# Reading a Helical Binder Against a Hydroxylase, One Variant at a Time

Target, aKG-HExxH-type peptide beta-hydroxylase from Escherichia coli (possibly one domain of it): MWITIAPFVTTDNVFSPWKGEGRNERGLLHAVYVFSNIKNFWLKVHAQSNHINDFAVKRINEIQKELSTAGHILKSDALTPEGRMLACLCLL
Starting binder, a 68-residue minibinder: MSLEELFKKIDKKGKKEFEKEMLNYIKILKKSKDKEKRAEEVEIKLAEIASRIVRLNSKMKKKLKKEF

The binder is built mainly from two helices. On the target, the site is mostly helical, running from Asn13 through His30, Tyr33, Asn37, Phe41 and Trp42 to Arg59, Glu82 and Leu89, with loop residues such as Phe8, Phe15, His51 and Ile52 at its edges. It offers greasy and aromatic surface dotted with charged and polar groups.

Every structure and every binding outcome here comes from a prediction model; they are sensible estimates, and none has been measured. Each variant is compared with the reference, the best design so far. A variant replaces the reference only if it is predicted to bind better; otherwise its mutations are dropped.

## E36S/E40I/A50W

On the binder's second helix, Glu36 and Glu40 both lie against target Phe55, while the small Ala50 sits against target Val34. Tell me whether E36S/E40I/A50W affects how the binder binds the target.

Prediction: It seems to: binding weakens by a large margin. The model settles on no reliable arrangement, so there are no new contacts to read. Trp is far larger than Ala, and crowding near Val34 may contribute, but the three mutations are not separated.

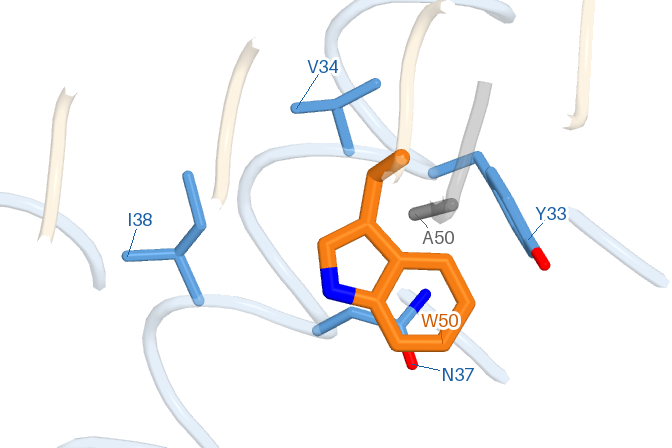
Close-up of A50W, with the old side chain in gray, the new one in orange and target residues Tyr33, Val34, Asn37 and Ile38 in blue. Only one of the repeated predictions is pictured each time, with dashes for its possible hydrogen bonds; the discussion ignores those that don't recur across predictions.

## M22L/E43F/K61H

Binder Met22 packs against target Phe41 and Lys44. Glu43 does three jobs: it touches Ile38, hydrogen-bonds to Trp42 and forms a salt bridge with Arg59. Lys61 makes only slight contact with target Glu82. Does M22L/E43F/K61H bring about stronger binding than that of the reference?

Prediction: No, binding weakens, and by a lot. Again the modelled complex is too uncertain to interpret. One plausible factor is that Phe carries no charge to pair with Arg59.

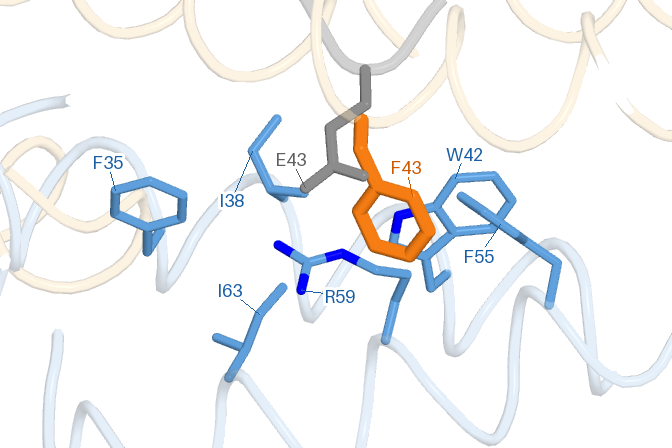
Close-up of E43F, laid onto the earlier design's pose, with target residues Phe35, Ile38, Trp42, Phe55, Arg59 and Ile63.

## K35R/V54T/K65R

Binder Lys35 rests on target His51 and Ile52, Val54 on His30 and Tyr33, and Lys65 forms a salt bridge with Glu82. Where does the K35R/V54T/K65R variant stand relative to the reference in terms of binding the target?

Prediction: Behind the reference. Arg35 keeps its neighbors and adds a hydrogen bond to His51, and Thr54 also reaches Trp2. Arg65, however, has no lasting contact with the target, and the pose shifts. The lost salt bridge to Glu82 may outweigh the gains.

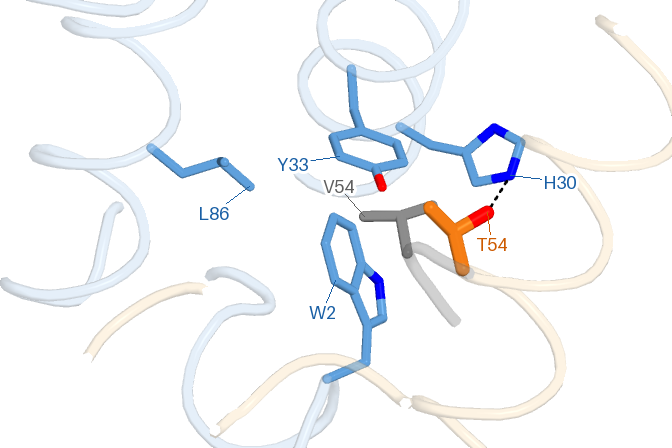
Close-up of V54T, with target residues Trp2, His30, Tyr33 and Leu86.

## E43Y/S51N/I53R

Glu43 still holds Ile38, Trp42 and Arg59 of the target. Binder Ser51 hydrogen-bonds to His30, and Ile53 only grazes Tyr33. Would the E43Y/S51N/I53R variant be preferred over the reference for engaging the target?

Prediction: No, the reference binds far better. No trustworthy pose emerges. Tyr43 is polar but uncharged, so it cannot replace the salt bridge to Arg59; that may be part of the cost, though the other two mutations could share it.

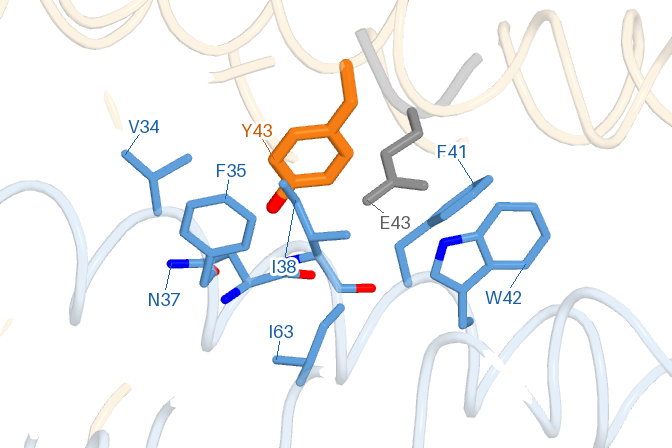
Close-up of E43Y, with target residues Val34, Phe35, Asn37, Ile38, Phe41, Trp42 and Ile63.

## F7L/K35R

On the first helix, binder Phe7 packs against target Glu82. Lys35 lies against His51 and Ile52. Does F7L/K35R impair binding of this binder to the target?

Prediction: Yes, binding is impaired. Leu7 still touches Glu82, and Arg35 again gains a hydrogen bond to His51, yet the pose moves. The listed contacts do not explain the loss; the smaller, non-aromatic side chain at position 7 is one possibility.

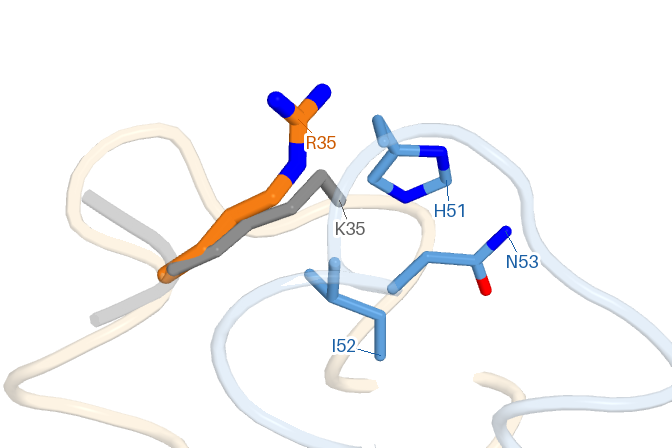
Close-up of K35R, with target residues His51, Ile52 and Asn53.

## F18H/S58W

Binder Phe18 packs against target Asn37, while Ser58 has no steady partner. Tell me whether F18H/S58W affects how the binder binds the target.

Prediction: It seems to: binding weakens greatly. His18 remains against Asn37 and Trp58 finds target Trp2, but the pose shifts and binder Glu40 loses Phe55. The new contact with Trp2 evidently does not compensate, and the contacts do not show which mutation does the harm.

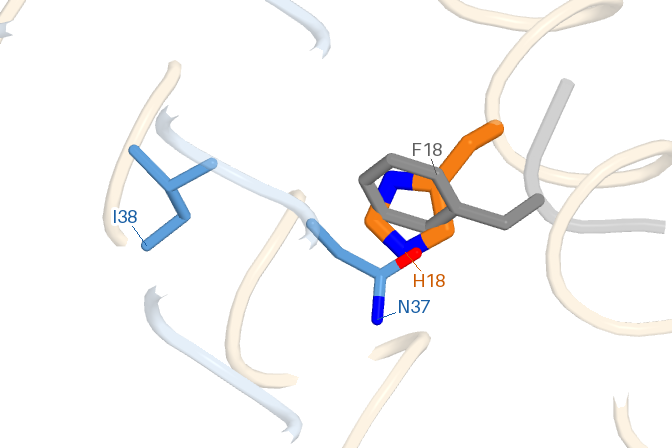
Close-up of F18H, with target residues Asn37 and Ile38.

## D11Q/Y25G/V54L

Binder Asp11 lightly touches target Leu89, and Tyr25 lightly touches Phe41. Val54 packs on His30 and Tyr33. Does D11Q/Y25G/V54L bring about stronger binding than that of the reference?

Prediction: No; binding roughly matches the reference. Gln11 loses its slight contact, Gly25 keeps one, and Leu54 extends to Ile5 while holding His30 and Tyr33. Elsewhere Glu40 comes away from Phe55. Small gains and losses may simply cancel.

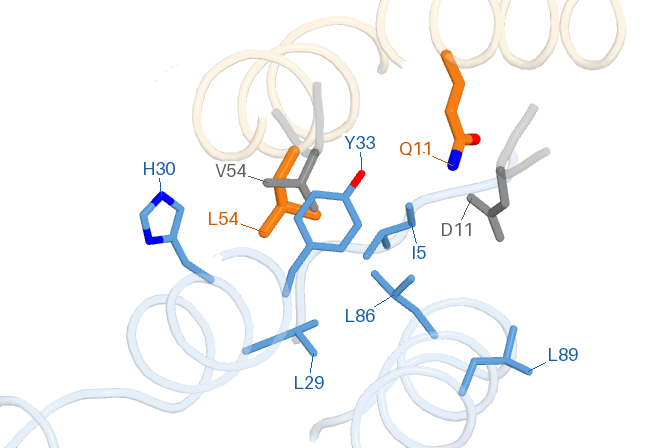
Close-up of V54L and D11Q, with target residues Ile5, Leu29, His30, Tyr33, Leu86 and Leu89.

## E43V/I53V

Glu43 makes its contact with Ile38, hydrogen bond to Trp42 and salt bridge with Arg59. Ile53 is only marginally in touch with Tyr33. Where does the E43V/I53V variant stand relative to the reference in terms of binding the target?

Prediction: Far behind the reference. Val43 packs on Ile38, Phe41 and Trp42, and Val53 packs on Tyr33, so greasy contact actually increases. What disappears is the polar pairing with Trp42 and Arg59, a likely reason for the drop.

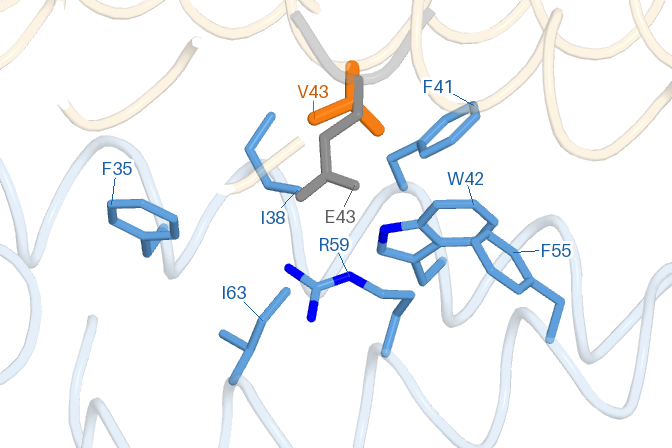
Close-up of E43V, with target residues Phe35, Ile38, Phe41, Trp42, Phe55, Arg59 and Ile63.

## K15Q/V54L/S58I

Binder Lys15 sits at the fringe of target Asn37, Val54 packs on His30 and Tyr33, and Ser58 has no steady contact. Would the K15Q/V54L/S58I variant be preferred over the reference for engaging the target?

Prediction: Yes, it binds better, and it becomes the new reference. Gln15 hydrogen-bonds to Tyr33 and Asn37, and Leu54 keeps its partners. With a shift in pose, binder Leu3 reaches Pro81 and Glu82, and Phe7 reaches Leu86. This broader contact may explain the gain, but no single mutation can claim it.

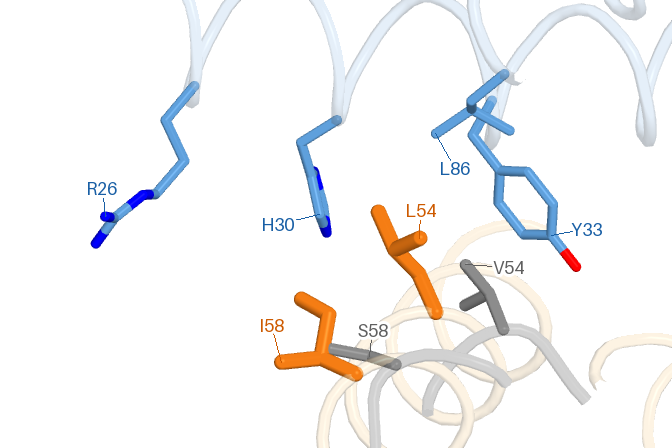
Close-up of V54L and S58I, with target residues Arg26, His30, Tyr33 and Leu86.

## K35Y/R38T/E43D

In the new reference, Lys35 still packs on His51 and Ile52, Arg38 touches nothing steadily, and Glu43 keeps all three of its interactions. Does K35Y/R38T/E43D impair binding of this binder to the target?

Prediction: Yes, binding is badly impaired. Asp43 retains the hydrogen bond to Trp42 and the salt bridge with Arg59, but its shorter side chain no longer packs on Ile38. Tyr35 trades His51 for Phe55, and Leu3 loses Pro81 and Glu82. Charge at position 43 is apparently not enough to rescue this combination.

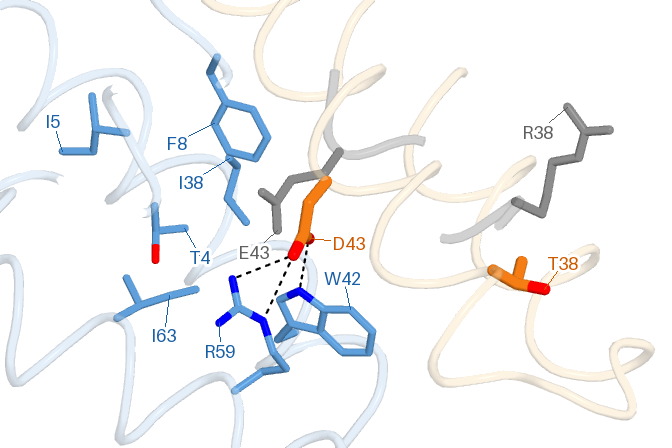
Close-up of E43D and R38T, with target residues Thr4, Ile5, Phe8, Ile38, Trp42, Arg59 and Ile63.

## I26F/E41Y

Binder Ile26 nestles among target Phe41, Lys44, Val45 and Gln48, whereas Glu41 has no steady contact. Tell me whether I26F/E41Y affects how the binder binds the target.

Prediction: It seems to: binding weakens sharply. Phe26 keeps Val45 and Gln48 but loses Phe41 and Lys44, while Tyr41 still contacts nothing. The bulkier ring may fit poorly where Ile sat, though the pair is not tested apart.

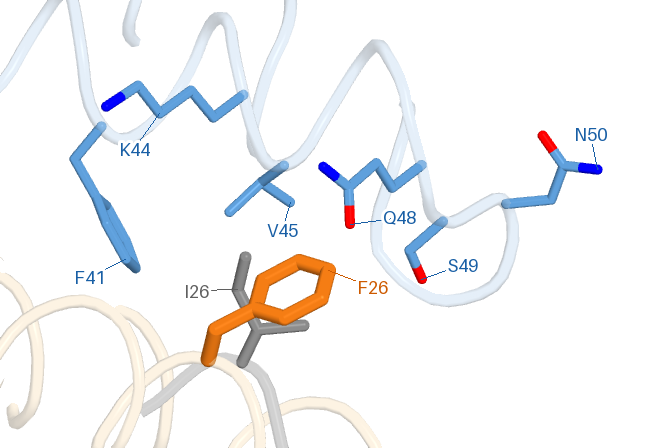
Close-up of I26F, with target residues Phe41, Lys44, Val45, Gln48, Ser49 and Asn50.

## L3F/D11L/F18W

Binder Leu3 packs on Pro81, Glu82 and Met85; Asp11 now hydrogen-bonds to Tyr33; Phe18 packs on Asn37. Does L3F/D11L/F18W bring about stronger binding than that of the reference?

Prediction: No; binding is about level with the reference. Phe3 keeps only Glu82, Leu11 swaps its hydrogen bond for packing on Leu86 and Leu89, and Trp18 hydrogen-bonds to Asn37 and also reaches Ile38. The exchange of contacts looks balanced.

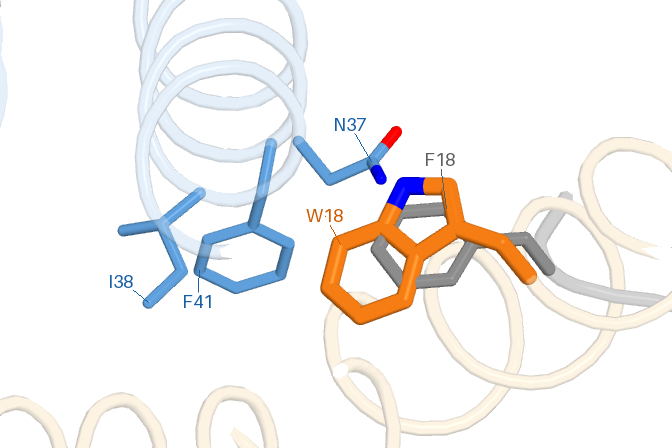
Close-up of F18W, with target residues Asn37, Ile38 and Phe41.

## F7D/F18Q/L54G

Binder Phe7 packs on target Leu86 and Leu89, Phe18 on Asn37, and Leu54 on His30 and Tyr33. Where does the F7D/F18Q/L54G variant stand relative to the reference in terms of binding the target?

Prediction: Behind the reference. Asp7 has no steady contact, Gln18 hydrogen-bonds to Tyr33, and Gly54 scarcely meets Tyr33. Removing greasy side chains from a greasy surface is a likely cause, without saying which removal matters most.

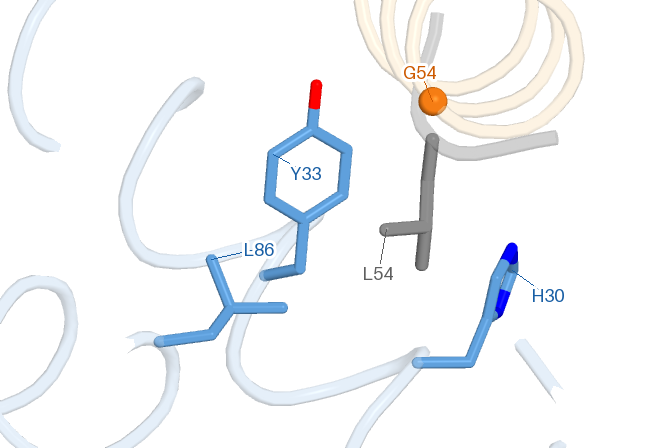
Close-up of L54G, with target residues His30, Tyr33 and Leu86.

## E4S/E41I/I44K

Binder Glu4 lies along target Met85 and Leu89, Glu41 is free of steady contact, and Ile44 packs on Val9 and Val14. Would the E4S/E41I/I44K variant be preferred over the reference for engaging the target?

Prediction: No, the reference binds better. Ser4 and Lys44 both lose their partners, and Ile41 finds none. A charged Lys is a poor match for two valines, which may account for some of the loss.

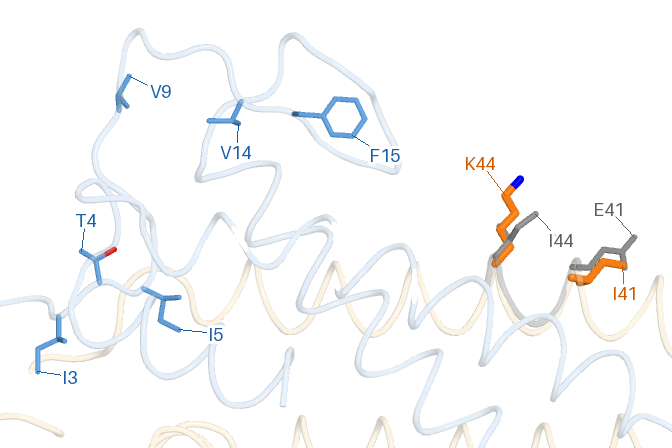
Close-up of I44K and E41I, with target residues Ile3, Thr4, Ile5, Val9, Val14 and Phe15.

## L29W/E43N/N57S

Binder Leu29 packs on Phe41 and Trp42 of the target, Glu43 holds Ile38, Trp42 and Arg59, and Asn57 has slight contact with Tyr33. Does L29W/E43N/N57S impair binding of this binder to the target?

Prediction: Yes, binding is severely impaired, with no dependable pose to inspect. Asn is polar but neutral, so it cannot form Glu43's salt bridge; the larger Trp29 is another suspect.

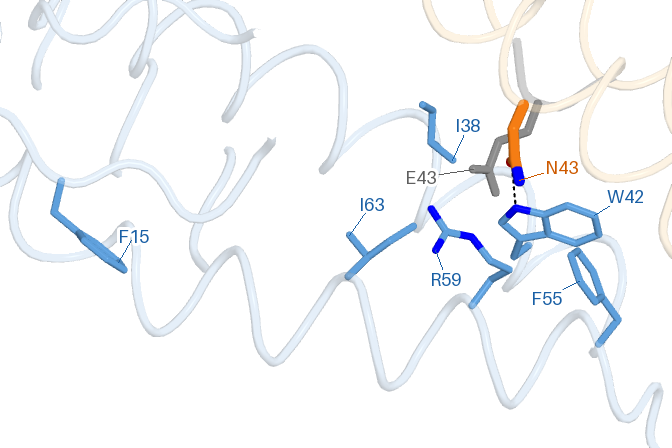
Close-up of E43N, with target residues Phe15, Ile38, Trp42, Phe55, Arg59 and Ile63.

## Q15E/I44V

Binder Gln15 hydrogen-bonds to Tyr33 and Asn37, and Ile44 packs on Val9 and Val14. Tell me whether Q15E/I44V affects how the binder binds the target.

Prediction: It doesn't appear to; the two are about level. Yet Glu15 and Val44 both lose their steady contacts, and Leu3 leaves Pro81 and Glu82. Phe7 gains Glu82, which may offset some of this, but the contacts do not fully explain the result.

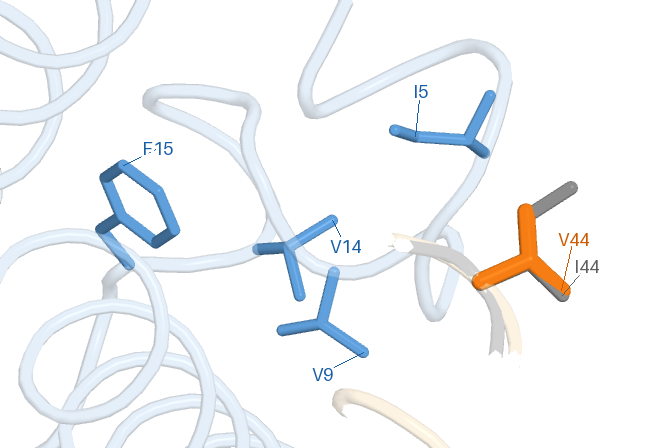
Close-up of I44V, with target residues Ile5, Val9, Val14 and Phe15.

## E21A/K61Y

Binder Glu21 has no steady contact. Lys61, by now, packs on target Glu82 and forms a salt bridge with it. Does E21A/K61Y bring about stronger binding than that of the reference?

Prediction: Yes, stronger binding results, and this variant becomes the reference. Ala21 still touches nothing. Tyr61 gives up the salt bridge but hydrogen-bonds to Glu82 and packs on it; Leu29 also gains Ile52, and Ala47 gains Phe8. Tyr's mix of aromatic surface and polar group may suit this spot, though E21A is not ruled out as a contributor.

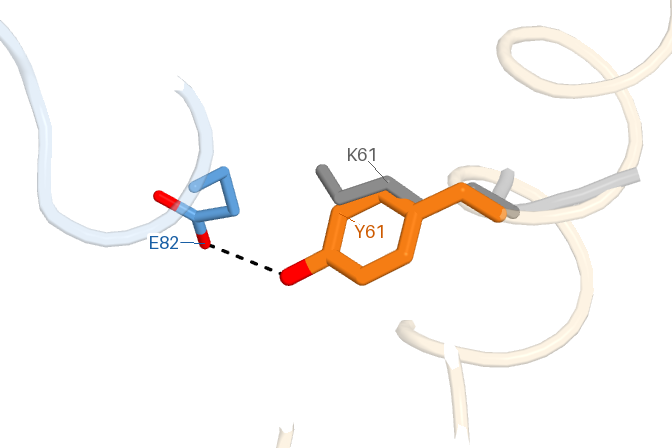
Close-up of K61Y, the old binder laid onto the new pose, with target residue Glu82.

## E43L/I53W

Glu43 keeps its contact with Ile38, hydrogen bond to Trp42 and salt bridge with Arg59, and Ile53 packs on Tyr33. Where does the E43L/I53W variant stand relative to the reference in terms of binding the target?

Prediction: Far behind the reference. Leu43 retains only Ile38, and Trp53 hardly meets Tyr33. Binder Ala47 also loses Phe8. Leu cannot supply the lost charge and hydrogen bond, a probable part of the penalty.

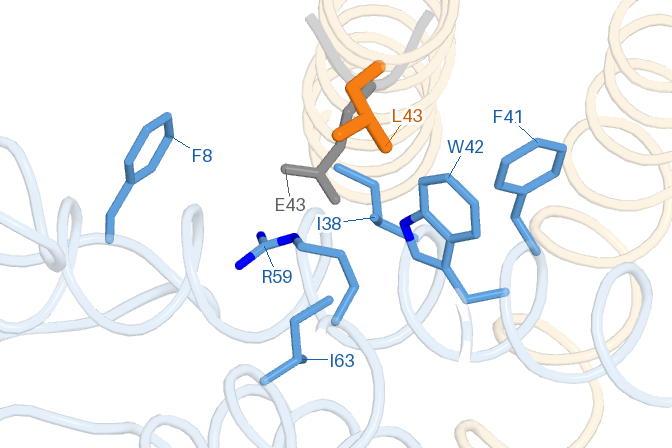
Close-up of E43L, with target residues Phe8, Ile38, Phe41, Trp42, Arg59 and Ile63.

## The final design

The best design is the E21A/K61Y variant, which also carries K15Q, V54L and S58I. It is predicted to bind far better than the starting binder, with a confident modelled interface.

Final binder: MSLEELFKKIDKKGQKEFEKAMLNYIKILKKSKDKEKRAEEVEIKLAEIASRILRLNIKMYKKLKKEF

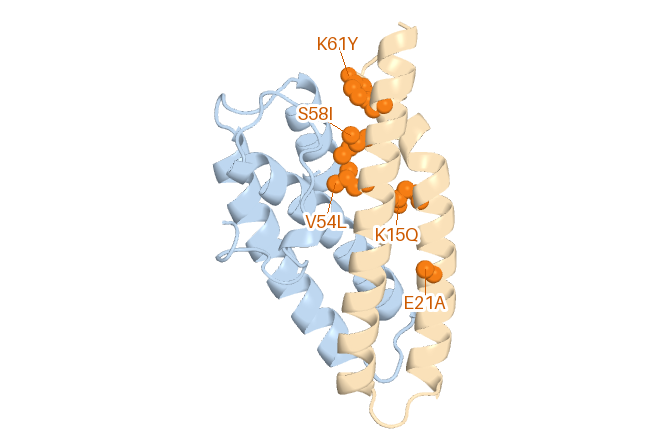
The whole final complex, target in pale blue and binder in pale orange, with the side chains that differ from the start shown as orange spheres.

## What this target wants from a binder

The predictions favor a greasy core with a few well-placed polar groups. In the core, Ile26, Leu29 and Leu46 of the binder gather around target Phe41, and Phe7 covers Leu86 and Leu89. Medium-sized greasy side chains appear to suit positions 26 and 29; the variants with larger rings there do much worse, though always alongside other mutations.

Position 43 gives the most consistent signal. Phe, Tyr, Val, Asp, Asn and Leu all appear in variants that fall far behind. Glu combines charge for Arg59, a hydrogen bond to Trp42 and enough length to touch Ile38, so the predictions favor keeping it. Each replacement has company, however, and position 53 changes in three of those variants, so its own preference remains unclear.

At position 54, facing His30 and Tyr33, Leu appears in an improved variant and a level one, while Thr and Gly appear in weaker ones. At position 61, beside Glu82, Tyr looks favorable. Position 35 seems best left as Lys: Arg gains a hydrogen bond to His51, but both variants carrying it fall behind, as does the one with Tyr. Position 18 accepts Trp in a level variant, while His and Gln appear in weaker ones, hinting at a preference for large aromatic groups.

Some places look forgiving. Position 11 takes Gln or Leu, and position 15 takes Glu, in variants that stay level, so Gln15's hydrogen bonds may help less than they suggest. Val at position 44 is also tolerated, whereas Lys comes with a loss.

What the predictions advise against is removing Glu43, placing charge against the greasy patches, and forcing bulk into close-packed spots such as position 50. The last two rest on combined mutations, so they are best treated as leads to test one at a time.